Stepwise changes to an antibody Fv directed at acylphosphatase

The target was acylphosphatase from Brockia lithotrophica: MKRLFLRIVGRVQGVGYRAFVLREATRRGITGWVRNEPDGSVTAEVQGDDRSLSDLLLALKEGPPAARVDDLVIEERPVIPEEKSFRIAYR

Starting Fv, numbered sequentially along each chain: VH: QVQLVQSGAEVRKPGASTKVSCKASGYTFTDQPIHWVRQAPGQGLEWMGIIAPKNGYATYAQKLQGRVTMTRDTSTSTVYMELSSLRSEDTAVYYCARDFKIKILLALVLEYWGQGTLVTVSS VL: QSVLTQPSSVSGTPGQRVTISCSGSSSNIGGYVVNWYQQLPGTAPKLLIYGNFLYGSGVPDRFSGSKSGTSASLAISGLQSEDEADYYCAARDNSAYIVVFGGGTKLTVL

The two are predicted to dock like this:
């Protein structure tokens, strides 16, 4: 069980990227959140096992068909116990 | 598909120079740096340096400083590695490799590799 | 002399678990993530593990990476004959933009 912070840079807003992240994370049992940022990037925190996180990252670096992902920057974060779902955040 | 296709094998004499090319395709050439790594026969991997195609900045392994130059041509999506004052111990397979799109704490990760170029330095 | 130290060889039989160690220092593994590359005979290296534990594309679950302090480990469970290859650990060193490799470990499947 590990937790990652992600920053996704490129043409990633207005292209269904957050819905893509939600779908891919939920089907893998990954918990956390995804959010659009004012600078045009997308950020997320994702928590799961090593295989699930690895498969998610490989999917996210490609993104949905309309997206162009230029970089996917990751940082490790402390695990949050008792987190149960993945959500789109609007902060 | 991302591909890195390298120039063919070379034979050089001691004291000469060699220049190996690496043509990139399947992605935006200026987006990711290219590494060069060599492997002498029966030996391990040795990192030689990295070039950023956007601005042409390169950083070299300390032991090769002064002998190695990395350049790029953005119009052909090609990087070059030139090694001068060749010695027999420079006989190796030379690889180019593209840096990874996923970034971690300034880590340098080699995702896609060219097929390798054998450079033989014979006396 | 490689900056990162690996055993020169390890061996195992099909179905067993083997471990390949990688020892470094505070200037590399201690401060940076460890990556692992697999090199099958006669081929270019392939990214196996990145970021200490994350899987490269197409890498099966029986490979696993970990890091503790200034050392890292690659474990291969359920050993198969196609795992016979050379394995290299790599990390950034505090000398900016420098990648250091281990000396490589030849894995033999008996």
């Amino acid at each position: 069980m590990k937790r990652l912070f992600l920053r996704i840079v490129g043409r990633v807003q207005g292209v269904g990227y957050r819905a893509f992240v939600l779908r891919e994370a939920t089907r893998r049992g990954i918990t956390g959140w995804v959010r659009n940022e004012p600078d045009g990037s997308v950020t997320a925190e994702v928590q799961g096992d090593d295989r699930s996180l690895s498969d998610l990252l490989l999917a996210l670096k490609e993104g949905p068909p309309a997206a162009r992902v230029d970089d996917l920057v990751i940082e490790e974060r402390p695990v949050i116990p008792e987190e149960k779902s993945f959500r789109i955040a609007y902060r | 598909q991302v591909q890195l296709v390298q120039s063919g094998a070379e034979v050089r004499k001691p004291g000469a120079s060699t220049k190996v090319s690496c043509k990139a395709s399947g992605y935006t050439f200026t987006d990711q740096p290219i590494h060069w790594v060599r492997q002498a026969p029966g030996q391990g991997l040795e990192w030689m340096g990295i070039i950023a195609p956007k601005n042409g900045y390169a950083t070299y392994a300390q032991k090769l400083q002064g002998r190695v130059t990395m350049t790029r041509d953005t119009s052909t999506s090609t990087v070059y590695m030139e090694l001068s004052s060749l010695r027999s111990e420079d006989t190796a397979v030379y690889y180019c490799a593209r840096d990874f799109k996923i970034k971690i704490l300034l880590a340098l990760v080699l995702e896609y590799w060219g097929q390798g170029t054998l450079v033989t330095v014979s006396s | 002399q490689s900056v990162l130290t690996q055993p020169s060889s390890v061996s195992g039989t099909p179905g067993q678990r083997v471990t390949i160690s990688c020892s470094g220092s505070s200037s590399n593994i201690g401060g940076y993530v460890v990556n692992w590359y697999q090199q099958l005979p006669g081929t270019a290296p392939k990214l196996l593990i990145y970021g200490n534990f994350l899987y490269g594309s197409g890498v099966p679950d029986r490979f696993s990476g970990s890091k503790s302090g200034t050392s890292a480990s690659l474990a291969i469970s359920g050993l198969q004959s196609e795992d016979e290859a050379d394995y290299y650990c790599a990390a950034r060193d505090n000398s900016a933009y420098i990648v250091v490799f281990g000396g490589g470990t030849k894995l033999t499947v008996l």

All structures and effects on binding described here were computed by a prediction model, not measured in a laboratory.

Step 1. The changes were VH K103R+I104R+L108R. In CDR-H3, Lys103 had lain against target Asp71 and Val73 and formed backbone hydrogen bonds with Leu72 and Ile74; Ile104 had packed on Ile74, and Leu108 had no steady contact. Predicted binding was much weaker. Arg103 and Arg104 only grazed the target, and VH Lys101 lost its backbone bond to target Leu72. The added positive charge may have disturbed the loop's pairing with this strand.

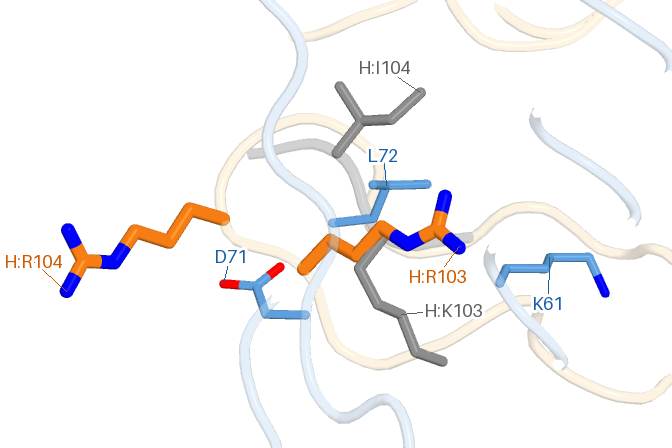
VH K103R+I104R near target Lys61, Asp71 and Leu72, with the old binder laid onto the new pose (old side chains gray, new ones orange, target residues blue). Dashes in these pictures mark polar contacts in a single prediction; a bond that most other predictions lack is treated as absent in the text.

Step 2. VH F100L+K103R altered Phe100, which had rested on Lys61 of the target helix, and the strand-pairing Lys103. The variant was predicted to improve binding and became the template. Leu100 made a backbone hydrogen bond to target Lys61, Arg103 kept both backbone bonds, and VH Lys101 shifted its hydrogen bond from the backbone of target Val69 to that of Asp70. Arginine was thus compatible with strand pairing at 103, suggesting that step 1 had suffered from its other changes.

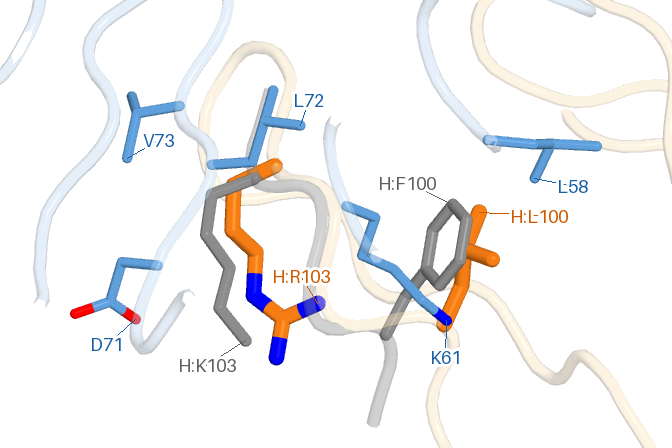
VH F100L+K103R with target Leu58, Lys61, Asp71, Leu72 and Val73.

Step 3. VL F53G+Y55T replaced two CDR-L2 aromatics. Phe53 had covered target Lys2 and Asp50, while Tyr55 had lain along Asp50, Arg51 and Ser54, with a backbone hydrogen bond to Ser54. The variant scored far below the template and could not be placed reliably on the target. Such small residues probably could not replace the broad surface of the two rings.

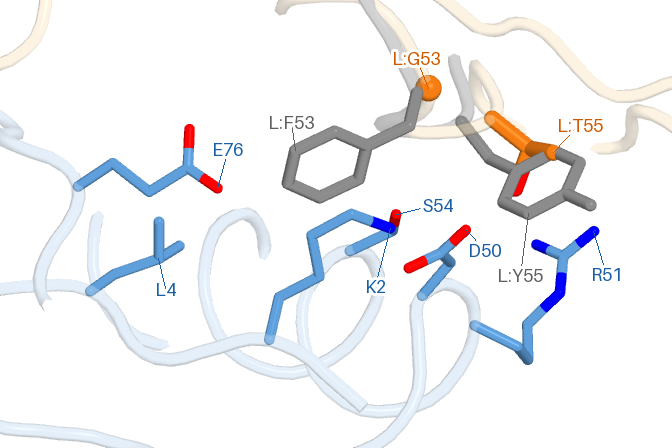
VL F53G+Y55T, laid onto the earlier pose, with target Lys2, Asp50, Arg51 and Ser54.

Step 4. In VH Q32Y + VL F53Q, the outgoing CDR-H1 Gln32 had only brushed target Lys61, and Phe53 had packed on Lys2 and Asp50. Predicted binding was weaker. Tyr32 met target Lys61 and hydrogen-bonded to Glu62, and Gln53 hydrogen-bonded to Lys2 and Asp50. However, VH Ile102 lost target Leu72 and VL Leu54 lost Ser54, so the new polar bonds may not have repaid the lost packing.

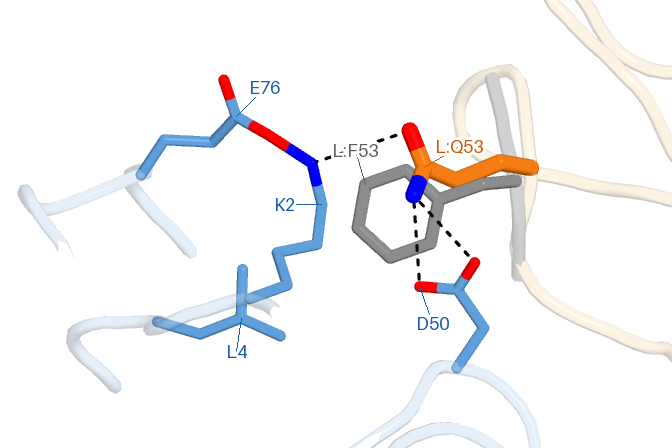
VL F53Q with target Lys2, Leu4, Asp50 and Glu76.

Step 5. VH I102F+E111I changed Ile102, which had bridged the target's helix (Leu57, Lys61) and strand (Leu72, Ile74), and Glu111, then marginally in contact with Lys61. The modelled interface deteriorated sharply. Phe102 kept only the strand contacts, and Ile111 scarcely reached target Leu58. A rigid ring may have fitted poorly between helix and strand, and removing an acid near Lys61 may have added to the cost.

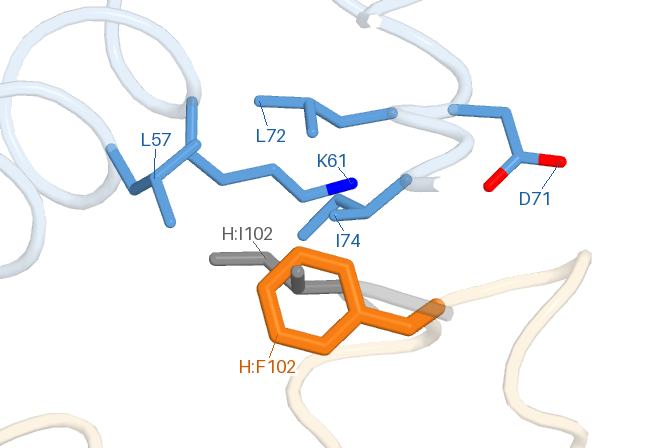
VH I102F with target Leu57, Lys61, Leu72 and Ile74.

Step 6. Three conservative changes were combined in VH L100I+K101R+I104L. Leu100 had been bonded to target Lys61, Lys101 to the backbone of Asp70, and Ile104 had packed on Ile74. The variant scored below the template. Ile100 and Leu104 preserved their predecessors' contacts and VH Arg103 gained a salt bridge to target Asp71, but Arg101 lost the Asp70 bond, plausibly the main cost.

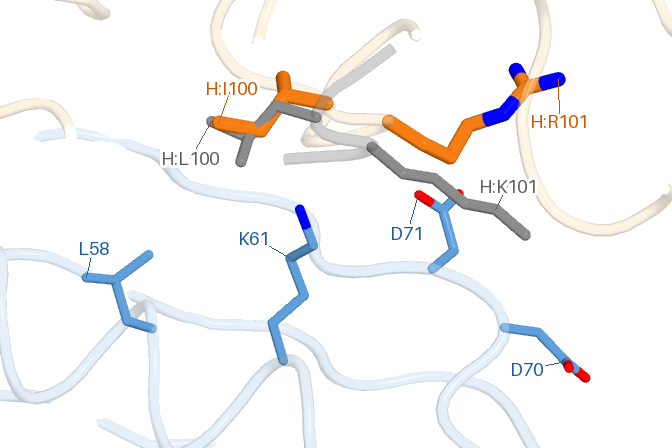
VH L100I+K101R with target Leu58, Lys61, Asp70 and Asp71.

Step 7. VH I102M+R103I+L105F involved the bridging Ile102, the strand-pairing Arg103 and Leu105, which had just reached target Ile74. The set was predicted to impair binding severely. Ile103 kept the backbone bonds and packed on target Val73, while Phe105 bonded to the backbone of Ile74 and met Glu75 and Glu76. Met102, however, lost Ile74. That loss, or the removal of a positive charge near target Asp71, may have outweighed the longer pairing.

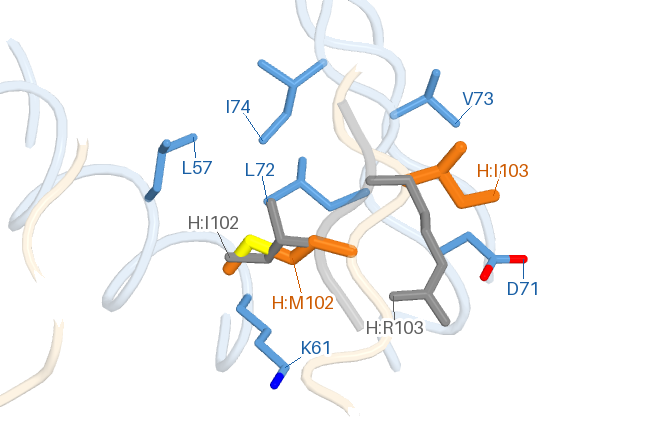
VH I102M+R103I with target Leu57, Lys61, Asp71, Leu72, Val73 and Ile74.

Step 8. VH L100K+K101G + VL V99G replaced the residues hydrogen-bonded to target Lys61 and Asp70, along with a CDR-L3 valine lacking steady contact. Predicted binding was far weaker, and no dependable pose emerged. Lys100 would have brought like charge close to target Lys61, and glycine could have loosened the loop, but the effects were not separable.

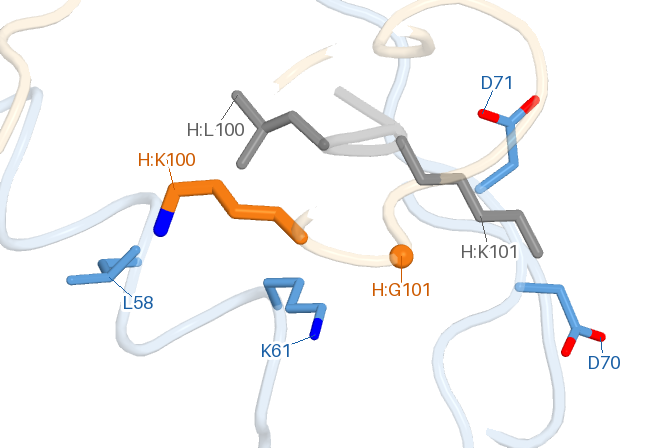
VH L100K+K101G with target Leu58, Lys61, Asp70 and Asp71.

Step 9. The changes were VH I102R + VL Y50Q+F53G. Ile102 had occupied the largely hydrophobic patch between the target's helix and strand, framework Tyr50 had grazed target Leu57, and Phe53 had covered Lys2 and Asp50. The variant fell far below the template in score, with its placement uncertain. A charge among the target's aliphatic residues was probably unfavorable, as was the loss of two rings.

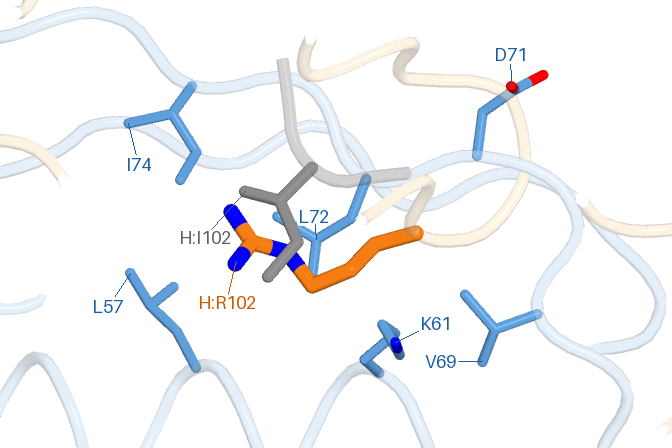
VH I102R, laid onto the earlier pose, with target Leu57, Lys61, Leu72 and Ile74.

Step 10. VH I102V + VL F53S shortened Ile102, in contact with target Leu57, Lys61, Leu72 and Ile74, and Phe53, in contact with Lys2 and Asp50. The pair was predicted to weaken binding greatly. Val102 retained only Ile74, Ser53 offered a hydrogen bond to Lys2 in place of packing, and VL Leu54 lost target Ser54. Both sites appeared underfilled.

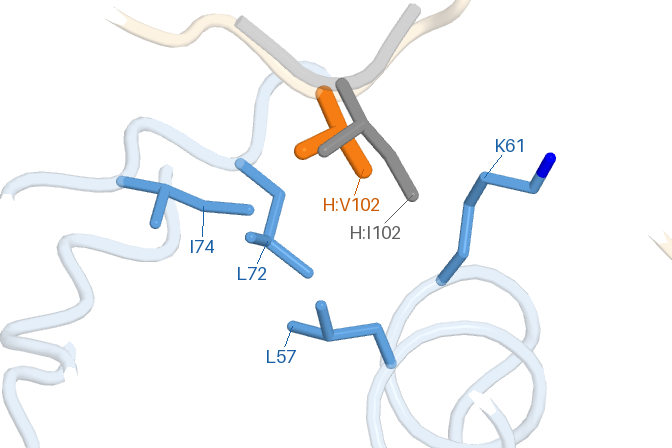
VH I102V with target Leu57, Lys61, Leu72 and Ile74.

Step 11. VH I102V+I104R changed two isoleucines that had shared target Ile74, with Ile102 also reaching Leu72 and the helix. The modelled interface deteriorated markedly. Val102 touched only the strand, Arg104 moved to target Val73, and VH Arg103 gained a salt bridge to Asp71 but lost its backbone bond to Ile74. Valine again seemed too short to span the patch.

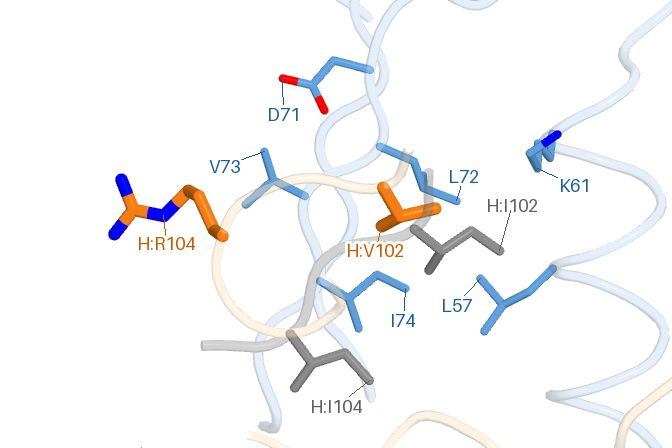
VH I102V+I104R with target Leu57, Lys61, Leu72, Val73 and Ile74.

Step 12. VH L105Y+E111Y placed tyrosines where Leu105 had brushed target Ile74 and Glu111 had brushed Lys61. Predicted binding was much weaker. Tyr105 found no steady partner, and although Tyr111 packed on target Leu58, VH Ile102 lost Lys61. As in step 5, removing the acid may have compromised the fit around that lysine.

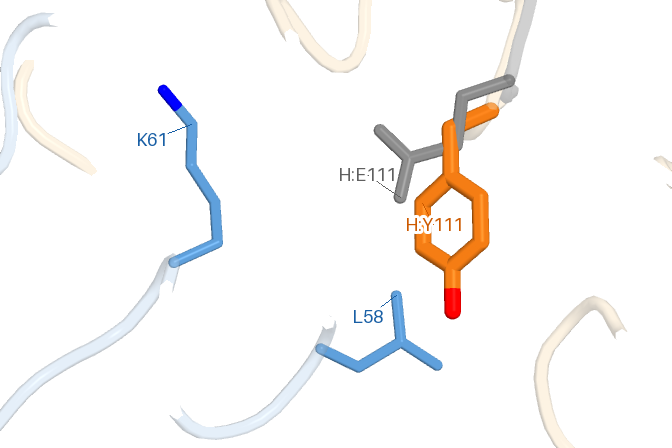
VH E111Y with target Leu58 and Lys61.

Step 13. In VH Q32W + VL L54I, Gln32 had been at the edge of target Lys61, and CDR-L2 Leu54 had packed on target Leu53, Ser54 and Leu57. This variant scored far below the template. Trp32 added no real contact, and Ile54 lost Leu53, perhaps because of its different branching. These small differences did not fully explain so large a drop.

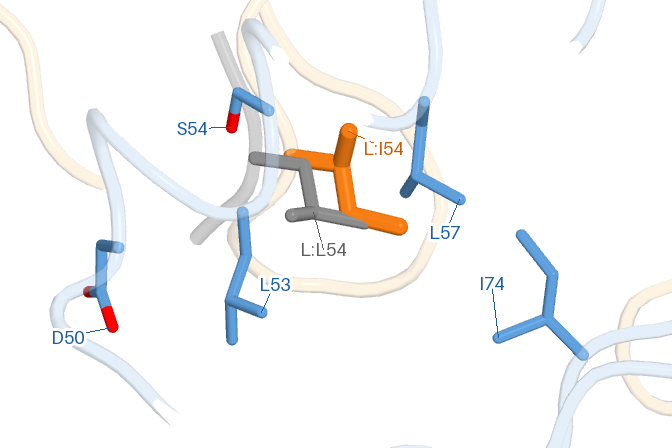
VL L54I with target Leu53, Ser54 and Leu57.

Step 14. VH D31N+Q32Y + VL G56Y altered Asp31 and Gly56, neither in steady contact, and Gln32, which had skimmed target Lys61. Predicted binding was stronger, and the variant became the template. Tyr56 in CDR-L2 packed on target Leu58, while Asn31 lightly touched Arg68 and Tyr32 lightly touched Lys61 and Glu62. Covering a hydrophobic helix residue was a plausible source of the gain, although no change was tested alone.

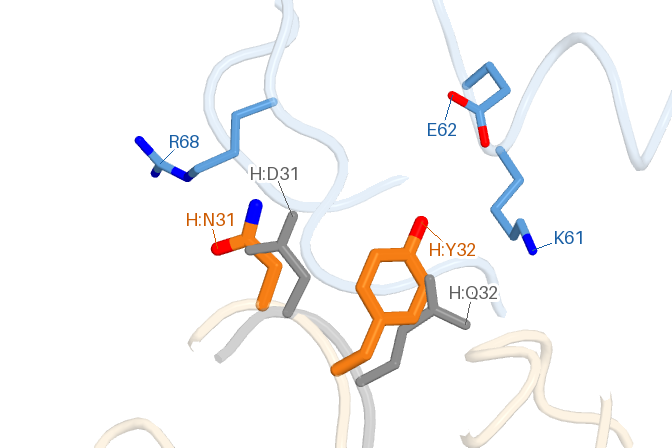
VH D31N+Q32Y with target Lys61, Glu62 and Arg68.

Step 15. VL Y50I+Y55N replaced Tyr50, in slight contact with target Ser54, Leu57 and Leu58, and Tyr55, which had packed on Asp50, Arg51 and Ser54. The changes were predicted to impair binding heavily, and the model settled on no reliable pose. As in step 3, a small polar residue at 55 probably left the start of the helix uncovered.

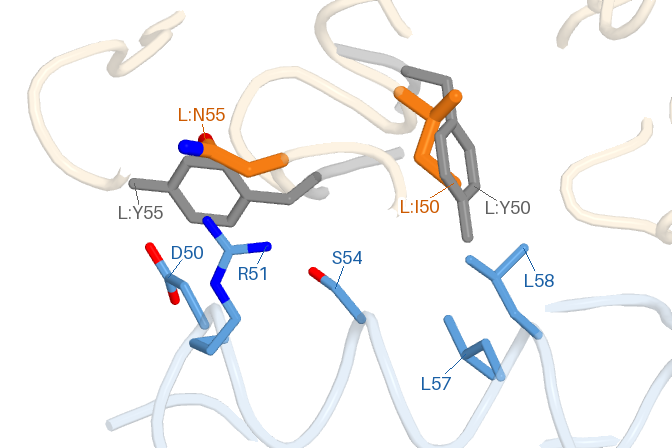
VL Y50I+Y55N, laid onto the earlier pose, with target Asp50, Arg51, Ser54, Leu57 and Leu58.

Step 16. VH Y57G + VL V99G removed side chains in CDR-H2 and CDR-L3 that had made no steady target contact. The variant scored below the template. Neither glycine engaged the target, and VH Lys101 stopped packing on target Asp70. Any effect was presumably indirect, perhaps through reduced support for CDR-H3.

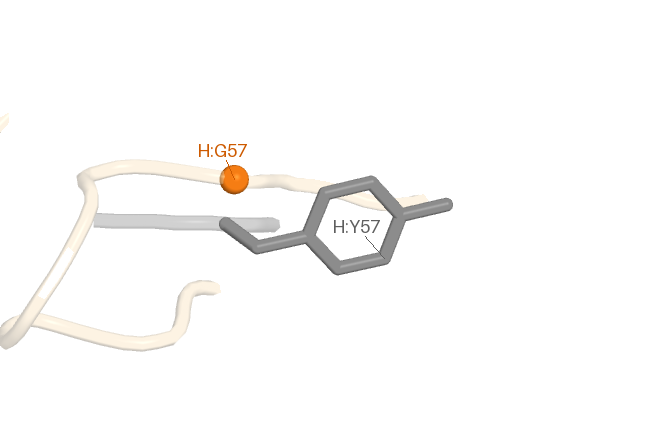
VH Y57G, with no target residue near enough to be drawn.

Step 17. The changes were VH K54R+K101G+I104R. Lys54 in CDR-H2 had lacked steady contact, Lys101 had packed on and hydrogen-bonded to target Asp70, and Ile104 had rested on Ile74. Predicted binding was far weaker. Arg54 and Gly101 held no steady contacts. Arg104 met target Val73 and formed a salt bridge with Glu75, and VH Leu105 paired with Ile74, but VH Glu111 lost the salt bridge it had with Lys61 in this template. The gains along the strand apparently could not offset the lost anchors.

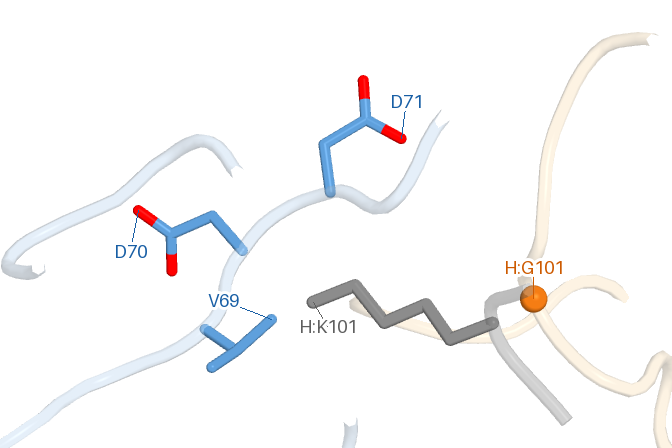
VH K101G with target Val69, Asp70 and Asp71.

Step 18. VH Y32K + VL Y50N replaced two lightly engaged tyrosines, Tyr32 beside target Lys61 and Glu62, and Tyr50 beside Ser54, Leu57 and Leu58. The pair was predicted to weaken binding drastically, leaving the pose uncertain. Lys32 may have been repelled by target Lys61, and Tyr50 may have supported the neighboring loops more than its slight contacts implied.

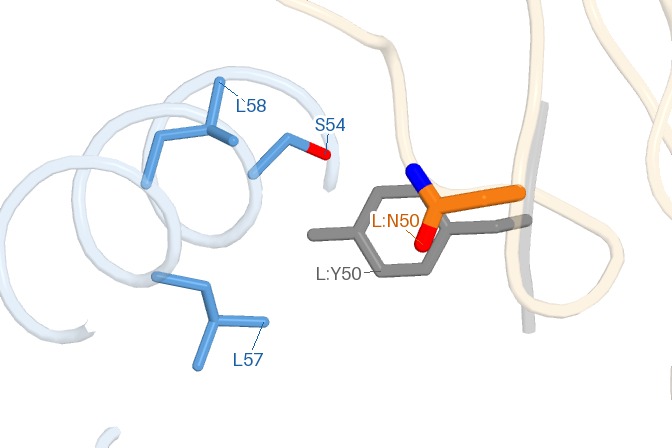
VL Y50N with target Ser54, Leu57 and Leu58.

The best design was that of step 14, carrying VH D31N+Q32Y+F100L+K103R + VL G56Y. It scored above the starting Fv, and its interface was predicted with confidence.

Final sequence: VH: QVQLVQSGAEVRKPGASTKVSCKASGYTFTNYPIHWVRQAPGQGLEWMGIIAPKNGYATYAQKLQGRVTMTRDTSTSTVYMELSSLRSEDTAVYYCARDLKIRILLALVLEYWGQGTLVTVSS VL: QSVLTQPSSVSGTPGQRVTISCSGSSSNIGGYVVNWYQQLPGTAPKLLIYGNFLYYSGVPDRFSGSKSGTSASLAISGLQSEDEADYYCAARDNSAYIVVFGGGTKLTVL

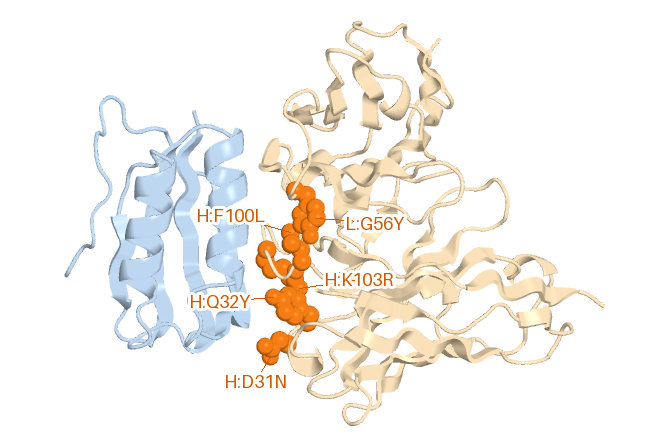
The final complex, with the target pale blue, the binder pale orange and side chains that differ from the start as orange spheres.

The predictions favored a binder that gripped both the target's Asp70–Ile74 strand and its Asp50–Glu62 helix. On the strand, VH Arg103 supplied backbone pairing with Leu72 and Ile74, VH Lys101 held Asp70, and an aliphatic residue at VH 104 covered Ile74. Between strand and helix, the preferred residue was the medium-sized, branched VH Ile102; every variant with a smaller, aromatic, unbranched or charged replacement scored far lower. Target Lys61 was best served by leucine at VH 100 and an acid at VH 111.

Along the helix, the predictions favored large aromatic or aliphatic VL side chains: Phe53 on target Lys2 and Asp50, Leu54 on Ser54 and Leu57, Tyr55 on Asp50, Arg51 and Ser54, and Tyr56 on Leu58. Framework VL Tyr50 was best retained, and VL Val59 and Asp61 held target Arg51 through a backbone hydrogen bond and a salt bridge.

The predictions disfavored new lysines near target Lys61, arginine at VH 104, glycine substitutions even away from the interface, and trading packing for extra polar bonds. Because every step combined changes, these preferences for individual positions remained inferences.